# Side-chain replacements in a minibinder against a bacterial DUF4129 protein

The binder covered a surface of helices and adjoining loops on a bacterial DUF4129 domain-containing protein, where nonpolar side chains lay among acidic and basic ones. All structures and outcomes here were predicted, and none came from measurement.

Target sequence: MIRRYRRWRWWQAVGLAQLRIMAIEHWDPLNVYDSPKDAAVYDPYLERAGRMLRRGKGSDSLARYLGNVRTKAMHLDESETTDELFADRVVAWYSLEAPG

Starting design, an 88-residue minibinder: SELERRIEEYASNPRLRDLFRKRALPFVAAILYRANGGKNADRAIDAAERLVFGPDADANLDRVIELLAESPLGAAFLRRLERTVRSQ

Folding the sequences together gives this model.
């Protein structure tokens, strides 16, 4: 429980902001890269991803979630490879950067 | 007013309204999420879905346009959408 609380505190302080940058650079289904004012558009969806990571969800679960965001929330065509590669990157990042 | 003219443009221009319906959801969700202090992402997403795609979506058009126009994120989105339609 202490580990999860420390990870939640870290997430609120820096984790979401770091994932937002990664999402813009490596995922960005809405093509907001050239519009810094729009960087926060992903935040509610990235917060849900953070909850999945804190609960120990793996890359497959996260990729499926990202695909649902793309197709259902954003009404875009599937891009399974993009979502899978980003999920792999996010899980690896979280395992390296989240405390304890 | 400018807001009323903008709302009428979305209501009366099928191309603009259709593109709005396709793209607005994540922007509305992000605005609601930030308005609640960056809390309750699920609630913000659900509320945005109800506003944009719910049974009252047409009735909510004025309210949603106003919400977007009052936020820097939303205002930028509306301007890009309008620019896209006018350039075609």
């Amino acid at each position: 429980m202490i580990r999860r609380y420390r990870r939640w505190r870290w997430w609120q302080a820096v984790g979401l902001a770091q994932l937002r940058i990664m999402a813009i650079e490596h995922w960005d289904p809405l093509n907001v890269y050239d519009s810094p004012k729009d960087a926060a558009v992903y935040d509610p969806y990235l917060e849900r991803a953070g909850r999945m990571l804190r609960r120990g969800k793996g890359s497959d679960s996260l990729a499926r979630y990202l695909g649902n965001v793309r197709t259902k929330a954003m009404h875009l065509d599937e891009s399974e490879t993009t979502d899978e590669l980003f999920a792999d990157r996010v899980v690896a990042w979280y395992s390296l950067e989240a405390p304890g | 007013s400018e807001l009323e003219r903008r709302i009428e443009e979305y209501a009366s221009n099928p191309r603009l309204r259709d593109l709005f319906r396709k793209r607005a959801l994540p922007f509305v969700a992000a605005i609601l999420y930030r308005a609640n202090g960056g809390k309750n992402a699920d609630r913000a997403i659900d509320a945005a879905e109800r506003l944009v795609f719910g049974p009252d979506a047409d009735a909510n058009l004025d309210r949603v346009i106003e919400l977007l126009a009052e936020s820097p994120l939303g205002a930028a989105f509306l301007r890009r959408l309008e620019r896209t339609v006018r350039s075609q």

The binder met the target through helices 2, 3 and 5. Each variant was made from the current lead, initially the starting design, and compared with it. Replacements always refer to binder residues.

1. Asp42Gln changed a helix 3 aspartate that formed salt bridges with target Arg48 and Arg51. The variant was predicted to bind far worse and was dropped. Gln42 only hydrogen-bonded to target Arg48, and binder Ile45 lost its packing against that arginine. A neutral amide was probably a poor partner for this positive patch.

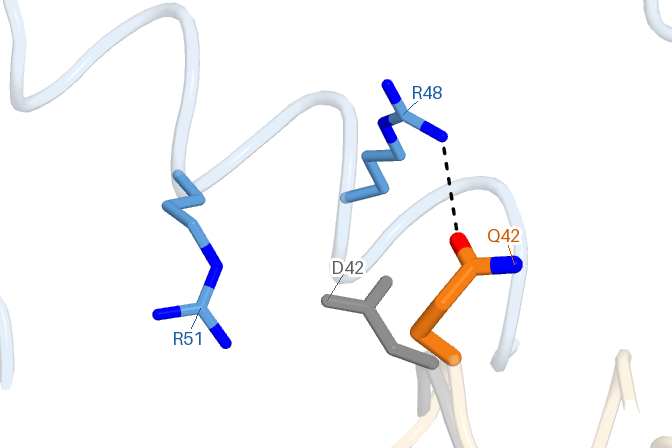
Asp42Gln beside target Arg48 and Arg51, with the old side chain gray, the new one orange and target residues blue. Only one of the repeated predictions is pictured each time, with dashes for its possible hydrogen bonds; the text follows the consensus of the predictions, so the two can differ.

2. Pro26Ile + Asp42Tyr + Asp46Glu altered a helix 2 proline resting on target Leu30 and Met74, the same salt-bridging aspartate, and a helix 3 aspartate grazing target Arg48. The set was predicted to reduce affinity sharply and was discarded. No reliable binding arrangement emerged. Losing the charge at position 42 plausibly contributed, although the other replacements may also have mattered.

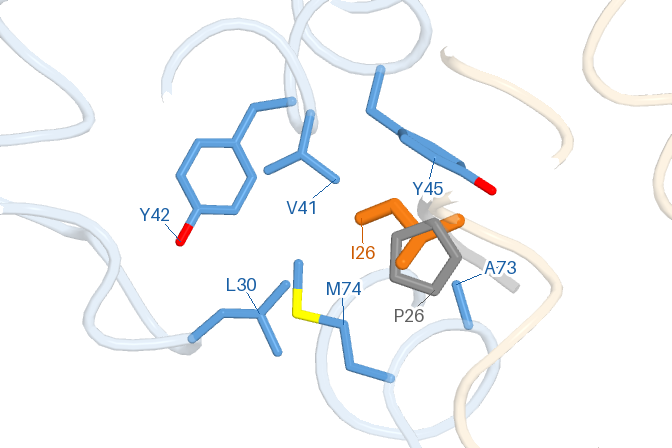
Pro26Ile among target Leu30, Val41, Tyr42, Tyr45, Ala73 and Met74.

3. Ala30Leu enlarged a helix 2 residue that sat against target Val41 and Pro44. The expectation was much weaker binding, so the current lead stayed. Leu30 kept those contacts and reached target Ala40, but packing shifted elsewhere: binder Tyr33, Ile45 and Leu73 came away from target Asp43, Arg48 and Val41, respectively. Despite some new contacts, the extra bulk may have kept the helix from seating closely.

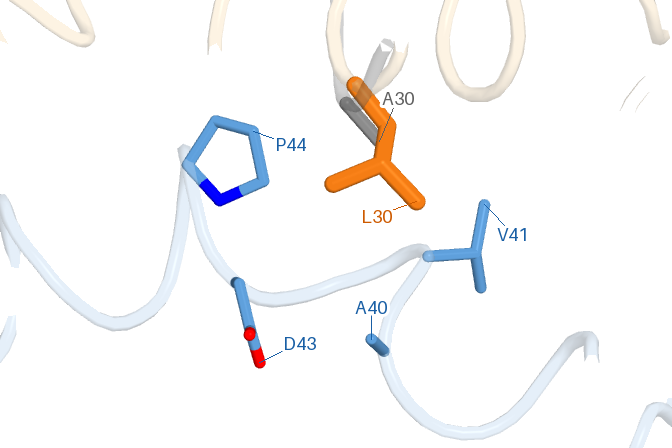
Ala30Leu with target Ala40, Val41, Asp43 and Pro44.

4. Arg21Ser + Ala30Val + Ala76Lys changed the same alanine, a helix 2 arginine brushing target His75, and a helix 5 alanine brushing target Asp38. The variant was predicted to bind worse and was not kept. Val30 retained the alanine's contacts, while Lys76 gained a hydrogen bond to target Ser35 and a salt bridge with target Asp38. Bulk at position 30 may have outweighed these gains, but its effect was not isolated.

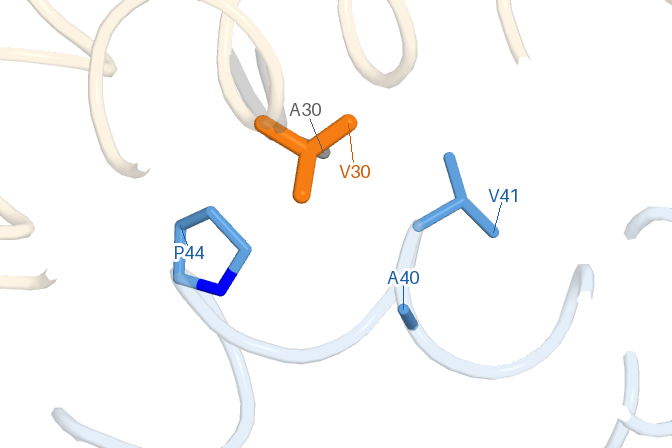
Ala30Val with target Ala40, Val41 and Pro44.

5. Asn36Gly removed a helix 2 side chain that had no lasting contact with the target. It was predicted to enhance affinity, and the variant became the current lead. Gly36 made no lasting contact either, so the contacts did not explain the gain.

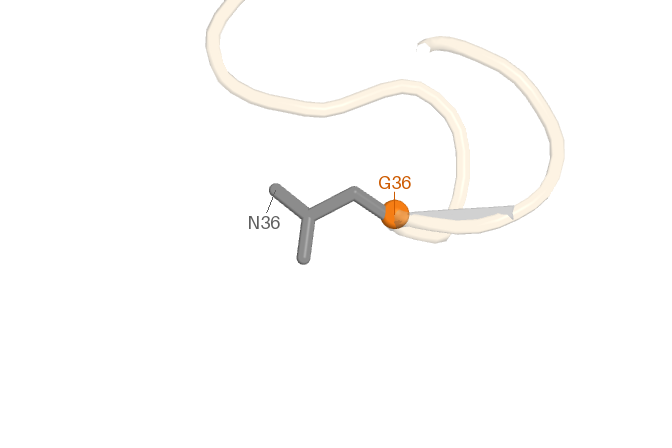
Asn36Gly, with no target residue near enough to be drawn.

6. Tyr33Glu replaced a helix 2 ring lying across target Asp43, Pro44 and Glu47. Binding was expected to weaken greatly, and tyrosine was retained. The variant could not be placed on the target with confidence. Glutamate probably gave up the ring's broad packing while bringing negative charge close to the target's acids.

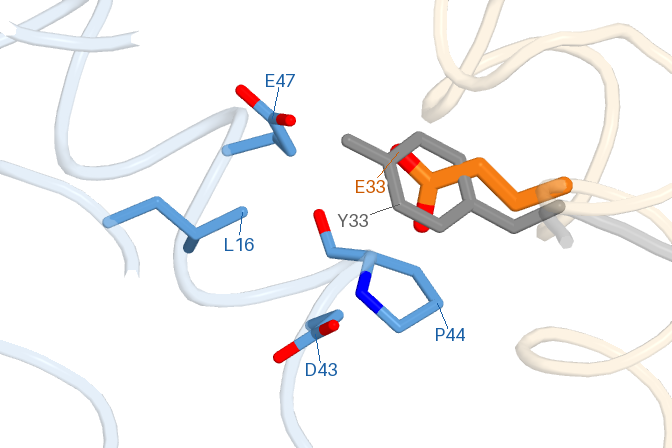
Tyr33Glu with target Leu16, Asp43, Pro44 and Glu47.

7. Arg34Lys + Asp46Asn + Leu73Glu changed residues in helices 2 and 3 that grazed target Ala40 and Arg48, respectively, and a helix 5 leucine packed against target Asp38 and Val41. The variant was predicted to bind far worse and was set aside. Its position on the target was uncertain. Glu73 was a plausible cause, since it put an acid next to a target aspartate, but it was not tried alone.

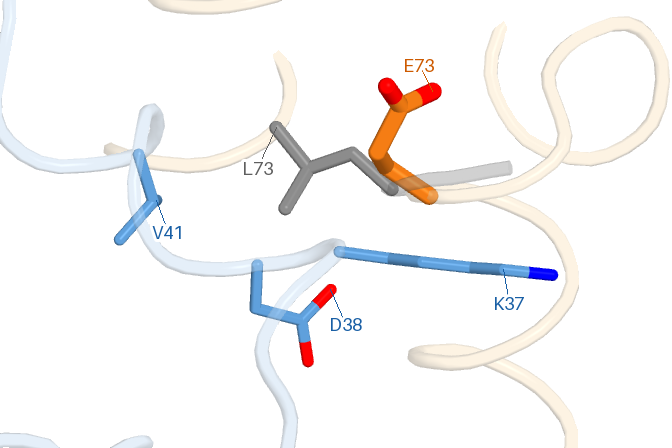
Leu73Glu with target Lys37, Asp38 and Val41.

8. Asp42Glu + Ala76Glu lengthened the acid paired with target Arg48 and Arg51 and replaced the alanine near target Asp38. The pair was predicted to reduce affinity greatly, leaving the current lead in place. Glu42 bridged only to target Arg51, and Glu76 skimmed target Ser35 and Asp38. Length may have mattered as well as charge at position 42, though repulsion at position 76 was also possible.

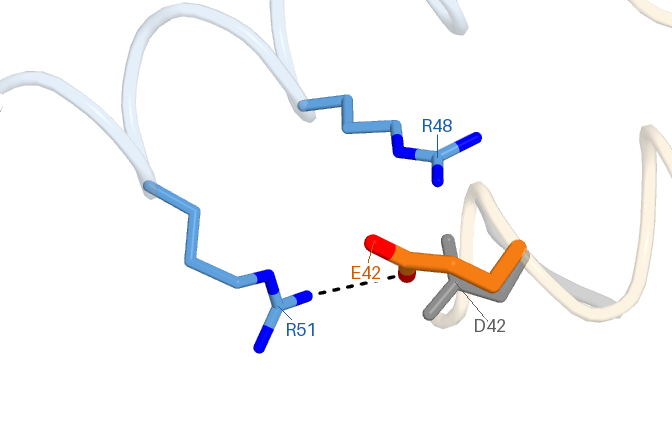
Asp42Glu with target Arg48 and Arg51.

9. Arg15Glu + Phe27Tyr + Lys39Ala altered two loop residues without stable target contacts and a helix 2 ring resting on target Leu30 and Val41. The expectation was stronger binding, and all three replacements were carried forward. Tyr27 stayed against target Val41, left Leu30, and both packed against and hydrogen-bonded to Asp38. Its hydroxyl may have helped, as may the altered loop charges.

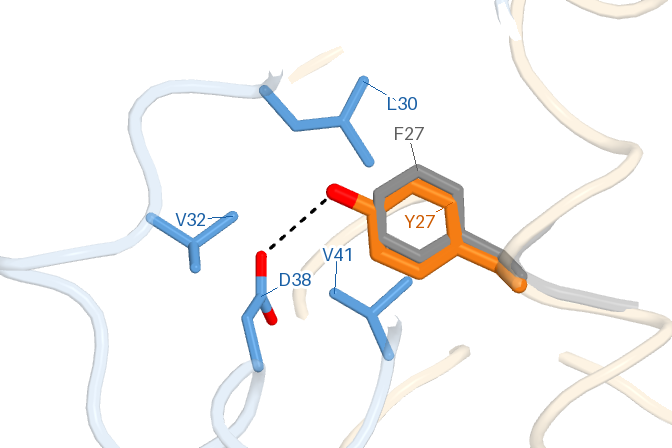
Phe27Tyr with target Leu30, Val32, Asp38 and Val41.

10. Ala41Ser + Val64Ile changed a helix 3 alanine touching target Pro44 and Glu47 and a helix 4 valine with no lasting target contact. The variant was predicted to bind better and became the current lead. Ser41 kept the packing and added a hydrogen bond to target Arg51, while Ile64 remained off the interface. In binder helix 5, Arg83 paired with target Asp34, and Arg79 took over from Arg80 in bridging to target Asp38. The new polar contacts may have helped, but neither replacement could be credited alone.

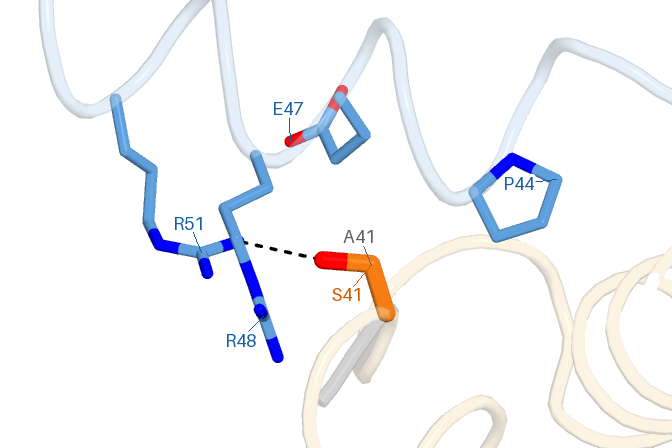
Ala41Ser with target Pro44, Glu47, Arg48 and Arg51.

11. Phe53Trp enlarged a helix 3 ring that by then only grazed target His75. It was predicted to roughly preserve affinity and was not adopted. Trp53 packed against that histidine, and binder Arg80 met target Val32, but these contacts with target loops apparently added little.

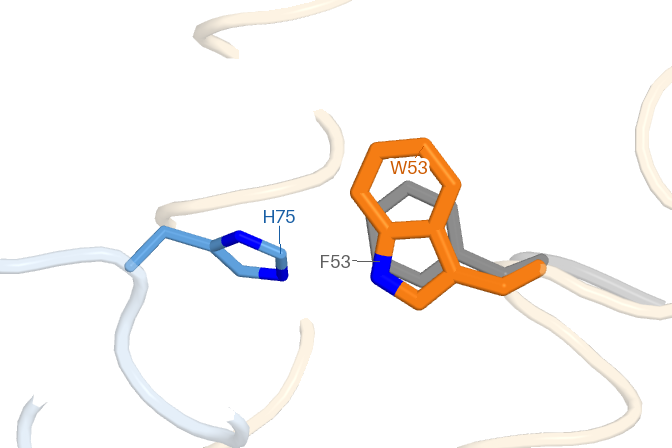
Phe53Trp beside target His75.

12. Ala29Ile + Phe53Thr + Arg79Lys replaced a helix 2 alanine lightly touching target Pro44 and Tyr45, the ring near target His75, and the arginine bridging to target Asp38. Binding was expected to weaken sharply, so none was kept. No dependable model of the complex resulted. Crowding at position 29 was one possible reason, inseparable from the other changes.

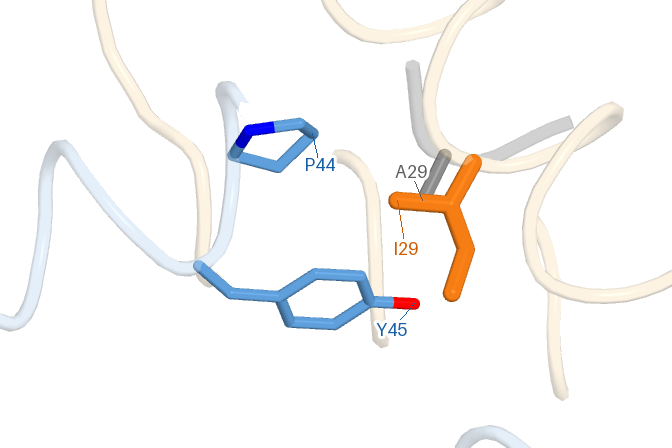
Ala29Ile with target Pro44 and Tyr45.

13. Gly38Phe + Ala76Asn + Arg83Ile changed a loop glycine without a steady target partner, the alanine now packed against target Asp38, and the arginine paired with target Asp34. The variant was predicted to bind worse and was dropped. Asn76 touched target Lys37 and hydrogen-bonded to target Asp38, but Phe38 and Ile83 made no lasting contact. The salt bridges from binder positions 79 and 83 disappeared, which may have cost more than new hydrogen bonds returned.

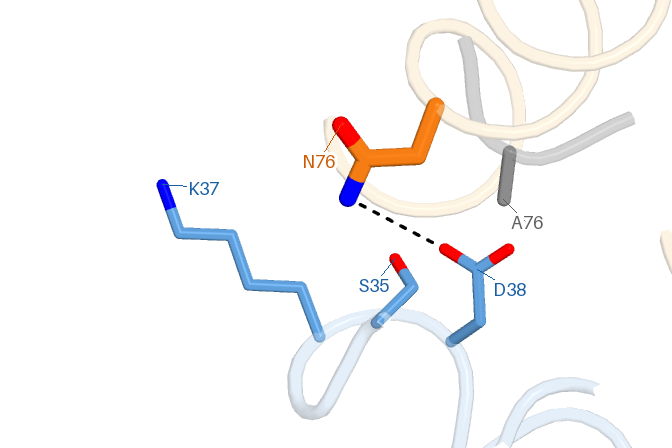
Ala76Asn with target Ser35, Lys37 and Asp38.

14. Lys22Ser + Tyr27Ile + Ala30Glu altered helix 2, where the lysine lay against target His75, the tyrosine against target Val41, and the alanine against target Val41 and Pro44. The set was predicted to reduce affinity severely and was discarded. The binder had no convincing placement. A larger, charged residue at position 30 probably suited that nonpolar spot poorly, though its share of the loss was unknown.

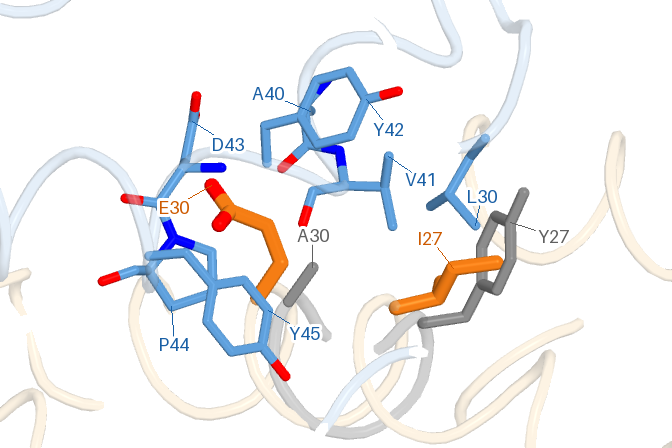
Ala30Glu and Tyr27Ile, overlaid on the earlier design's pose, with target residues including Leu30, Val41 and Pro44.

15. Tyr27Ser + Arg34Tyr + Ser41Pro replaced the ring on target Val41, the arginine grazing target Ala40, and the serine that touched target Pro44 and Glu47 and hydrogen-bonded to target Arg51. Binding was expected to strengthen, and this variant became the current lead. Ser27 kept only a light contact, while Tyr34 packed against and hydrogen-bonded to target Asp43. Pro41 lost the serine's hydrogen bond but extended its packing to target Arg48. Binder Tyr33 regained a hydrogen bond to target Glu47, and binder Arg80 replaced Arg79 at target Asp38. A closer fit around target Pro44 may have made up for the lost ring.

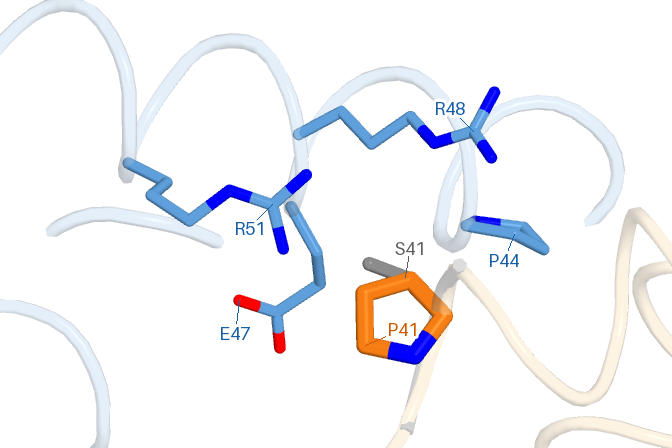
Ser41Pro with target Pro44, Glu47, Arg48 and Arg51.

16. Ala29Tyr + Ala30Tyr + Ala76Asp changed three alanines: the first brushed target Pro44 and Tyr45, the second sat on target Val41 and Pro44, and the third on target Lys37 and Asp38. The variant was predicted to bind far worse and was not kept. Its binding arrangement was unresolved. The adjacent rings probably lacked room, and Asp76 may have repelled target Asp38.

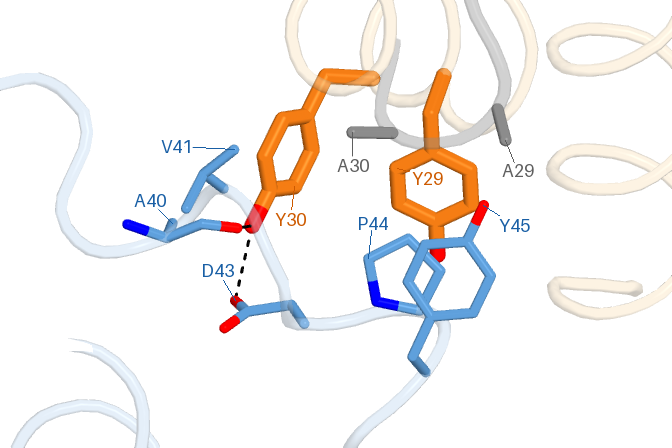
Ala30Tyr and Ala29Tyr with target Ala40, Val41, Asp43, Pro44 and Tyr45.

17. Lys22His + Tyr33Lys replaced the lysine against target His75 and the tyrosine that covered target Pro44 and Glu47 and hydrogen-bonded to the latter. The pair was predicted to reduce affinity greatly, and the current lead stood. No trustworthy placement was found. Together with Tyr33Glu, this suggested that neither charge could substitute for the ring, although His22 may have contributed.

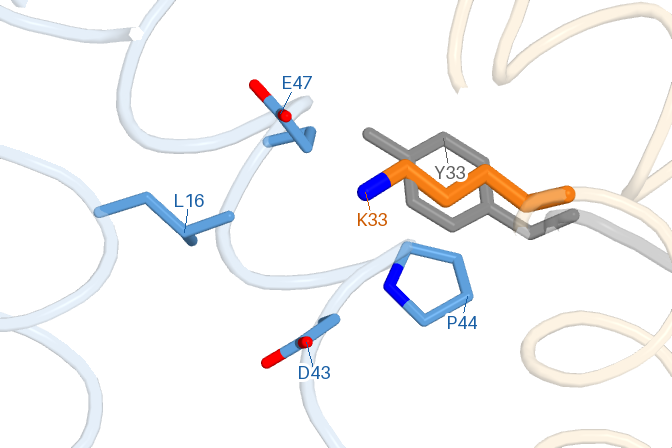
Tyr33Lys, overlaid on the earlier design's pose, with target Leu16, Asp43, Pro44 and Glu47.

The best design overall was variant 15, which had a confidently modelled interface and was predicted to bind far better than the starting design. It differed from the start by Arg15Glu + Phe27Ser + Arg34Tyr + Asn36Gly + Lys39Ala + Ala41Pro + Val64Ile.

Final sequence: SELERRIEEYASNPELRDLFRKRALPSVAAILYYAGGGANPDRAIDAAERLVFGPDADANLDRIIELLAESPLGAAFLRRLERTVRSQ

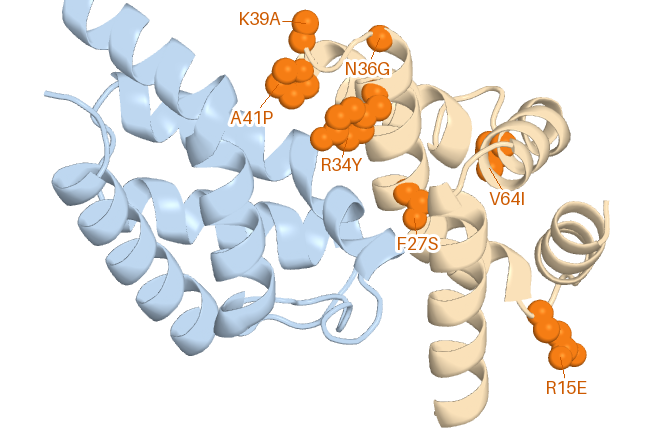
The whole final complex, with the target pale blue, the binder pale orange and side chains that differ from the start as orange spheres.

The predictions favored a binder that fitted closely over target Val41 and Pro44 and complemented the surrounding charges. Single replacements gave the clearest support to a small alanine at binder position 30, a tyrosine at 33 lying over target Pro44 and Glu47, and an aspartate at 42 bridging target Arg48 and Arg51. Glycine at 36 was also favored, for reasons the contacts did not reveal.

Support for other positions came from combined replacements. These favored binder Tyr34 against target Asp43, a compact proline at binder position 41, and binder Arg83 facing target Asp34. Binder Pro26 and Ile45 supplied nonpolar packing in the final model, and binder Arg80 paired with target Asp38. Position 27 could do without a ring in that setting, and a larger ring at 53 brought no predicted gain.

The predictions argued against adding bulk at binder position 30, putting a charged residue at 33, and neutralizing the acid at 42. With less certainty, they also favored keeping 29 small, keeping the acid at 42 short, and avoiding acids at 73 and 76, next to target Asp38.